Side-chain replacements in a minibinder for ribosomal protein uL23

The target is the bacterial large ribosomal subunit protein uL23: MQLEISNIIVSPMLTEKSNLLGEKHNKYVFKVSPKANKLQIKQAIEKRFDVRITKVCTSVYKGKLKNTSVKSGGHVIRTSGHRDLWKKAIITLHKDDKLNLVDGEF

The starting minibinder is: GYSEEELEEMMIMVMIAVDDKYDEYKDENGLVSADIVAAAVEEVMSEDPKFQDLLDDVIAELNKEPKHTDDEANDIIQDVFDAAD

Folding the sequences together gives this model.
């Protein structure tokens, strides 16, 4: 039913360029649990980072499965099918709030 | 193709730029025209010519429907990036 914060937020998605752009627009991208809905994501990030979120947008990552099963020969073993789903969330913060995403745990 | 790191960085920048267009242009149903979404993607991706083929694929997919929600647009873009891997 309700997901724990550590189960909702997997990791922030950062690069040098994306961090600069995100600070300019006050938008940040996270990898989140595919089971989490927008409300759960909002609450988890607000609680984890003590910020106010004005908008959450999500995108389902449906990575293509092709890899382990492509062994030619044909007797591929049981790898038919399913993609591993996961989810990205774009959050927009209140203009007075910022995220410090450089900090991992020390 | 592209390295995983290059694709991920470009995808994140595109997502941010597109979402900014939704803040400005979405209608009462949360939709933005495919042209506006495509323009946002092009603004970001065209800065690096090695992504031109990928950009063309994204624009083609976005134009299959006249309007998108932000979630739909992000899914479309992600699917194109995944196929390019």
């Amino acid at each position: 039913m309700q997901l724990e914060i550590s189960n909702i937020i997997v990791s922030p998605m950062l690069t040098e360029k994306s961090n600069l752009l995100g600070e300019k627009h006050n938008k940040y991208v996270f990898k989140v649990s595919p089971k989490a809905n927008k409300l759960q994501i909002k609450q988890a990030i607000e609680k984890r980072f003590d910020v106010r979120i004005t908008k959450v947008c999500t995108s389902v990552y449906k990575g293509k499965l092709k890899n382990t099963s492509v062994k030619s020969g044909g007797h591929v073993i049981r790898t038919s099918g399913h993609r591993d789903l996961w989810k990205k969330a774009i959050i927009t913060l209140h203009k007075d709030d910022k995220l410090n995403l450089v900090d991992g745990e020390f | 193709g592209y390295s995983e790191e290059e694709l991920e960085e470009m995808m994140i920048m595109v997502m941010i730029a597109v979402d900014d267009k939704y803040d400005e242009y979405k209608d009462e149903n949360g939709l933005v025209s495919a042209d506006i979404v495509a323009a946002a993607v092009e603004e970001v991706m065209s800065e690096d010519p090695k992504f031109q083929d990928l950009l063309d694929d994204v624009i083609a997919e976005l134009n299959k429907e006249p309007k998108h929600t932000d979630d739909e647009a992000n899914d479309i873009i992600q699917d194109v990036f995944d196929a390019a891997d």

All structures and outcomes here are computed predictions, not measurements, and real binding may differ.

The first candidate changes Ile16 to Tyr in binder helix 1, where isoleucine lies against the target's Leu21, His25 and Lys27. It comes out behind in the prediction. Tyrosine keeps target Leu21 but shifts to Ser18, Gly22 and Val29, and binder Met13 and Asp19 lose contacts, suggesting that the ring crowds its neighbours.

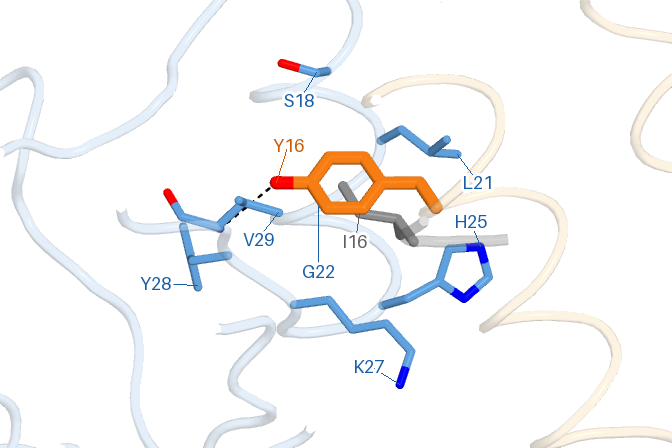
Ile16 to Tyr near target Ser18, Leu21, Gly22 and Val29, with the old side chain gray, the new orange and the target blue. Throughout, dashed lines are the polar contacts of just the one model drawn; the text goes by what most predictions agree on, which may be fewer bonds.

In helix 4, Asp70 to Glu is paired with Asp79 to Glu. Asp70 forms a salt bridge with target Lys55 and touches Cys57, while Asp79 pairs with target Lys62. This candidate comes out ahead and becomes the parent sequence. Glu70 keeps the same partners and Glu79 has no lasting contact, so the contacts leave the gain unexplained.

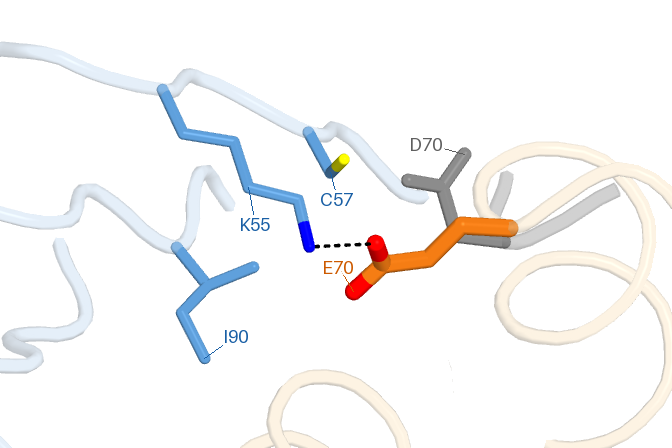
Asp70 to Glu beside target Lys55, Cys57 and Ile90.

Glu8 to Arg and Glu9 to Phe alter helix 1, where Glu8 touches target Met13 and Glu9 hydrogen-bonds to target Thr15. The prediction puts the pair far behind. The binder cannot be placed reliably, perhaps because losing acids and adding a positive charge suits this lysine-rich surface poorly.

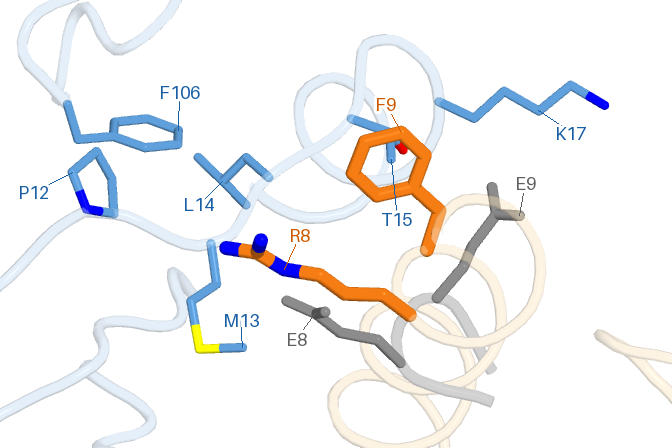
Glu8 to Arg and Glu9 to Phe near target Met13, Thr15 and Lys17.

Glu9 to Asp shortens the partner of target Thr15, while Glu70 to Gln neutralizes a partner of target Lys55. Together they fall behind. Asp9 retains its hydrogen bond, but Gln70 only grazes target Lys38 and Cys57. The missing salt bridge is a plausible cause, though neither replacement is tested alone.

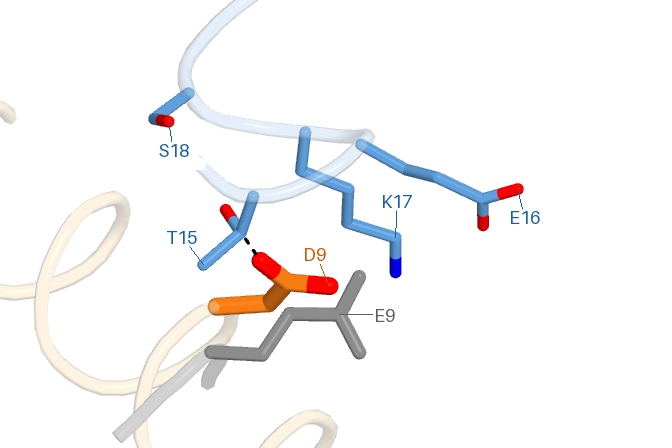
Glu9 to Asp beside target Thr15 and Lys17.

Another candidate combines Glu4 to Lys with Ile12 to Trp in helix 1. Glu4 has no stable partner, whereas Ile12 nestles among target Met13, Ser18 and Val29. The result trails the parent sequence. Lys4 remains unengaged and Trp12 touches only target Met13, so the indole may be too large for this site.

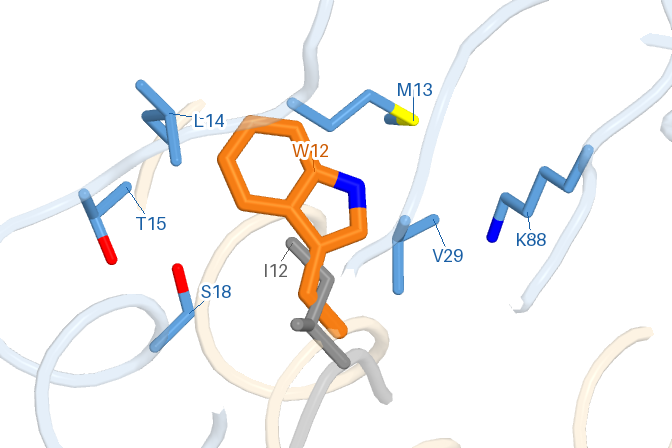
Ile12 to Trp among target Met13, Ser18 and Val29.

Ile16 to Met accompanies Gln78 to Phe. Ile16 now rests on target Ser18, Leu21 and Ile90, and Gln78, in helix 4, touches target Tyr61 and hydrogen-bonds to Lys88. The candidate comes out far behind. With no dependable model of the complex, added flexibility at 16 and the missing amide at 78 are only possible explanations.

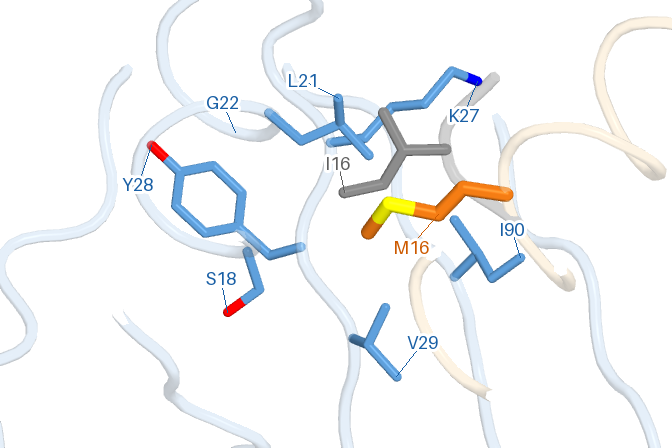
Ile16 to Met near target Ser18, Leu21 and Ile90.

Next come Asp20 to Glu in helix 1 and Asn74 to Leu in helix 4. Asp20 scarcely reaches target His25 and Lys27, while Asn74 lies against target Ser59 and bonds to it through the binder backbone. The pair moves ahead in the prediction and is kept. Glu20 hydrogen-bonds to target His25 and forms a salt bridge with Lys27, Leu74 retains the backbone bond, and binder Asp82 picks up target Lys62 and Arg83. The longer acid may help, although its share cannot be separated.

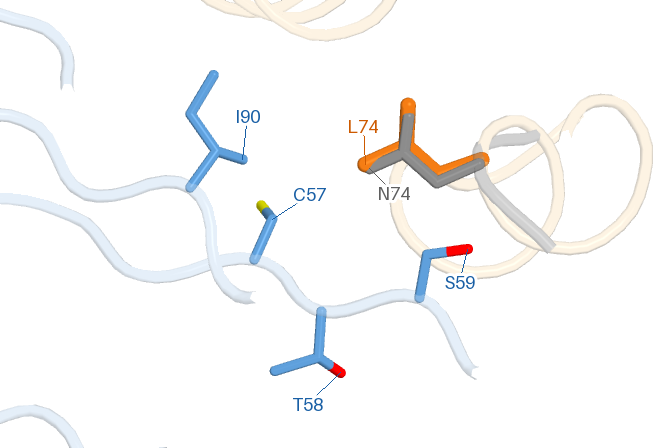
Asn74 to Leu beside target Cys57, Ser59 and Ile90.

Met11 to Asn replaces a helix 1 residue that only brushes target Lys88. This comes out ahead and joins the parent sequence. Asn11 hydrogen-bonds to the lysine, whose charged amino group probably suits an amide oxygen better than a nonpolar chain.

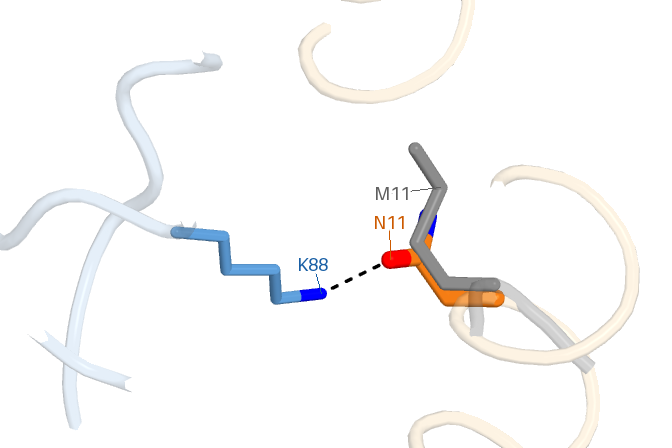
Met11 to Asn facing target Lys88.

Glu8 to Gln is tried with Asp71 to Glu. Glu8 touches target Met13, and Asp71, in helix 4, pairs with target Lys38 and bonds to the Thr58 backbone. The prediction is about level, and the parent sequence stays. Those contacts persist, and Glu71 adds target Cys57 and the Thr58 side chain without evident benefit.

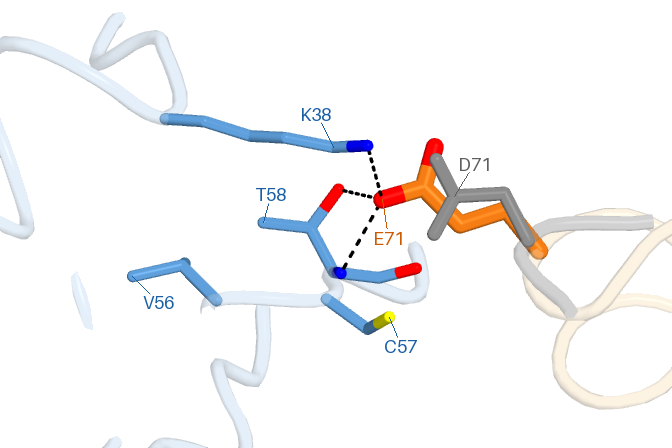
Asp71 to Glu near target Lys38, Cys57 and Thr58.

Gln78 to Tyr puts a ring where the amide meets target Tyr61 and Lys88. It falls behind. Tyrosine still leans on target Tyr61 but makes no hydrogen bond to Lys88, suggesting that aromatic contact cannot substitute for that polar link.

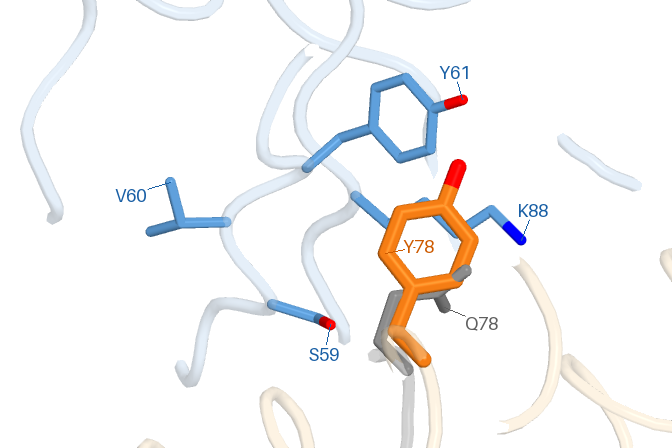
Gln78 to Tyr beside target Tyr61 and Lys88.

Asn11 to Leu and Asp19 to Ser both lie in helix 1. Asn11 bonds to target Lys88, while Asp19 forms salt bridges with target Lys27 and Lys55 and touches Ile90. The candidate comes out behind. Leu11 merely rests against its lysine, and Ser19 offers hydrogen bonds in place of salt bridges. Either loss could contribute.

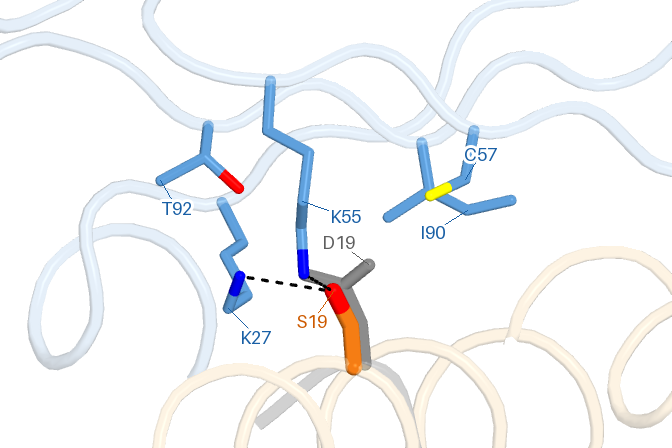
Asp19 to Ser near target Lys27, Lys55 and Ile90.

Asp19 to Thr replaces the same lysine-bridging acid, alongside Leu74 to His, where the backbone bonds to target Ser59. The prediction places this pair behind. Thr19 touches target Lys27 and Ile90 without salt bridges, and His74 adds target Cys57. The lost charge may matter, but the histidine could also be responsible.

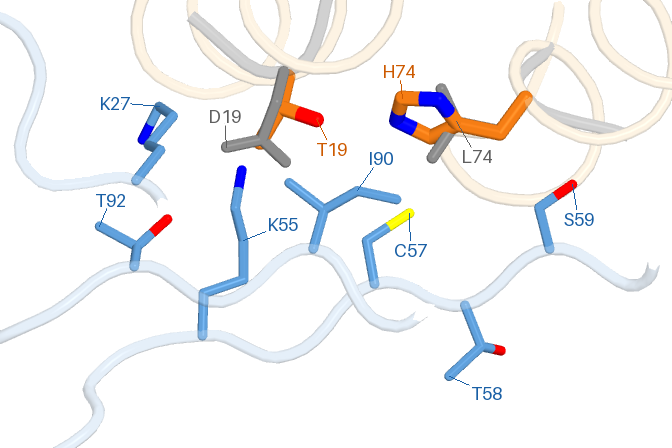
Asp19 to Thr and Leu74 to His with target Lys27, Lys55, Cys57 and Ser59.

Lys26 to Glu changes a loop residue with no settled target contact, and Asp75 to Gln changes a helix 4 residue bonded to target Ser59 and the Val60 backbone. The candidate comes out ahead, and both replacements carry forward. Gln75 gives up target Ser59 but keeps the Val60 bond and now rests against that valine. Glu26 remains free. Closer packing or longer-range attraction to the basic target might explain the gain.

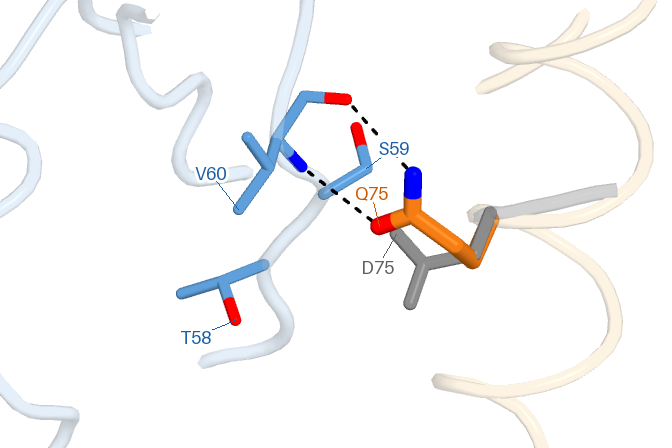
Asp75 to Gln beside target Ser59 and Val60.

Glu20 to Arg reverses the charge facing target His25 and Lys27. It finishes roughly even and is not adopted. Arginine touches both residues and keeps the bond to the histidine, so reach and hydrogen bonding appear to count for more here than the salt bridge.

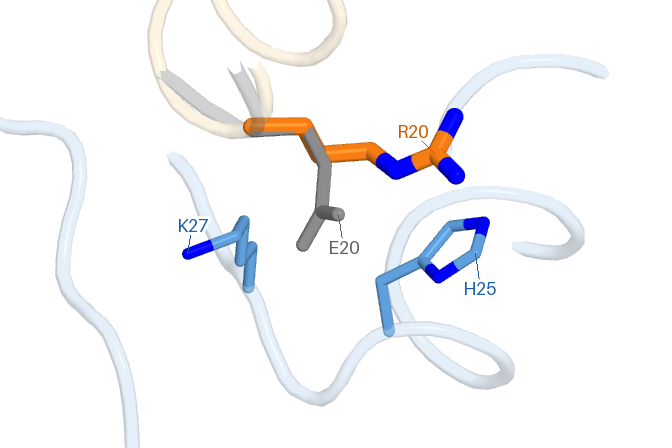
Glu20 to Arg facing target His25 and Lys27.

Glu8 to Leu and Asn11 to Glu alter the partners of target Met13 and Lys88, respectively. This candidate drops far behind. Leu8 hardly meets the methionine, Glu11 forms a salt bridge with the lysine, and binder Glu20 and Asp82 lose interactions. The new ion pair apparently cannot offset the other changes.

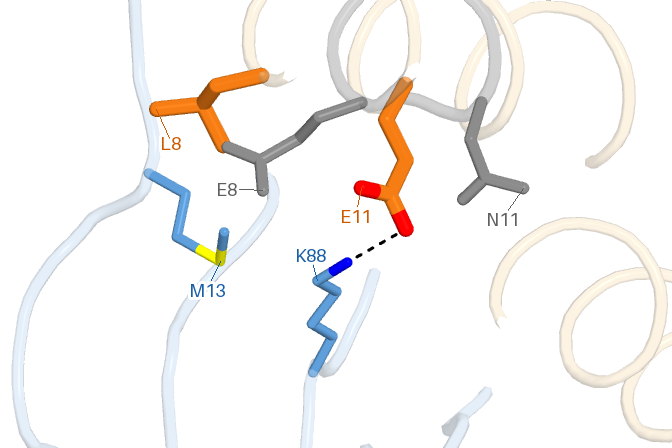
Glu8 to Leu and Asn11 to Glu near target Met13 and Lys88.

Glu8 to Trp, again beside target Met13, is combined with Gln78 to Asp, where glutamine contacts target Ser59, Tyr61 and Lys88. The pair comes out far behind in the prediction. Trp8 retains the methionine contact, while Asp78 bonds to target Ser59 and pairs with Lys88 but leaves Tyr61. Binder Asp82 and Asp85 lose polar links to target Arg83. Bulk at 8 or shorter reach at 78 may shift the binder.

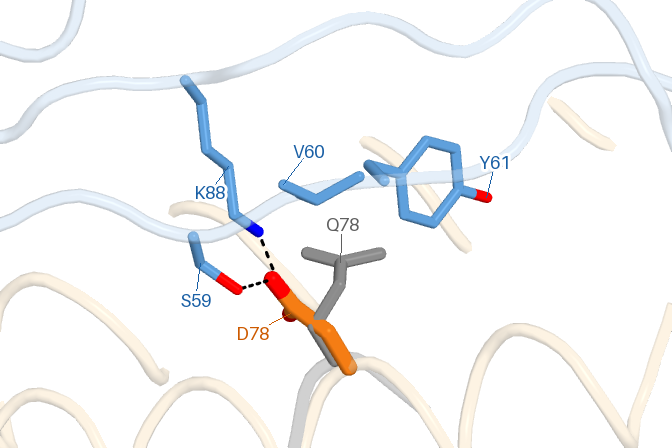
Gln78 to Asp among target Ser59, Tyr61 and Lys88.

Ile16 to Tyr and Asp19 to Ser are then tried together. Ile16 touches target Leu21, Lys27 and Ile90, and Asp19 bridges target Lys27 and Lys55 and bonds to Thr92. The outcome is about level, leaving the parent sequence unchanged. Tyr16 adds target Ser18, Gly22 and Val29, while Ser19 hydrogen-bonds to both lysines. Each replacement appears earlier in a candidate that falls behind, so the small serine may make room for the ring, although the parent sequence has also changed.

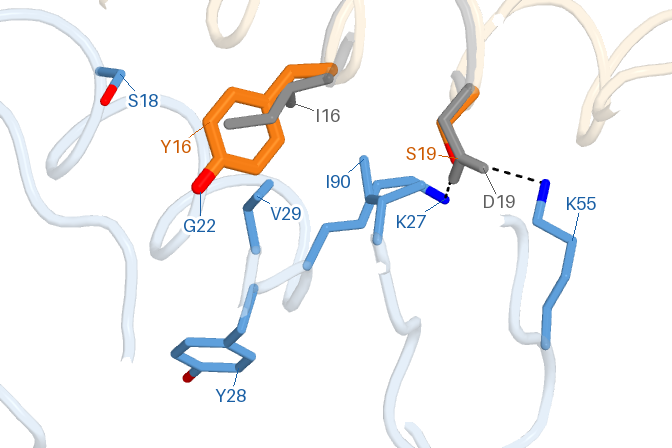
Ile16 to Tyr and Asp19 to Ser near target Ser18, Lys27, Val29 and Lys55.

The best design carries Met11 to Asn, Asp20 to Glu, Lys26 to Glu, Asp70 to Glu, Asn74 to Leu, Asp75 to Gln and Asp79 to Glu. It comes out far ahead of the start, with a confidently predicted interface.

Its sequence is: GYSEEELEEMNIMVMIAVDEKYDEYEDENGLVSADIVAAAVEEVMSEDPKFQDLLDDVIAELNKEPKHTEDEALQIIQEVFDAAD

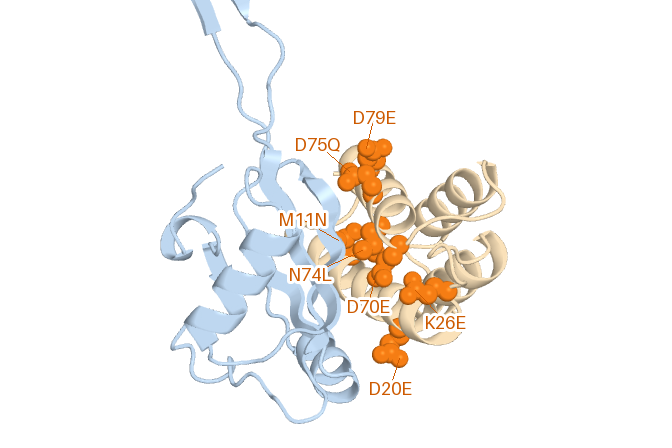
The final complex, with the target pale blue, the binder pale orange and side chains that differ from the start as orange spheres.

The predictions favor a compact hydrophobic strip on binder helix 1. Ile12, Met15 and Ile16 cover target Met13, Leu21, Val29 and Ile90. Large rings at 12 and 16 bring no advantage, and Tyr16 draws level only in the candidate with Ser19. Around this strip, binder acids at 19, 23, 70 and 71 meet target Lys27, Lys55 and Lys38, while Glu9 bonds to target Thr15 and Asp82 and Asp85 engage target Lys62 and Arg83.

Elsewhere the predictions favor well-placed hydrogen bonds: neutral amides at 11 and 78 for target Lys88, a long polar side chain at 20 for target His25, and possibly glutamine at 75 for the target's Val60 backbone. They discourage aromatic residues at 78 and the assumption that an added salt bridge must help. On the evidence of paired replacements only, they also favor keeping the charge at 70 and using Glu or Gln at 8, while avoiding Arg, Leu and Trp there.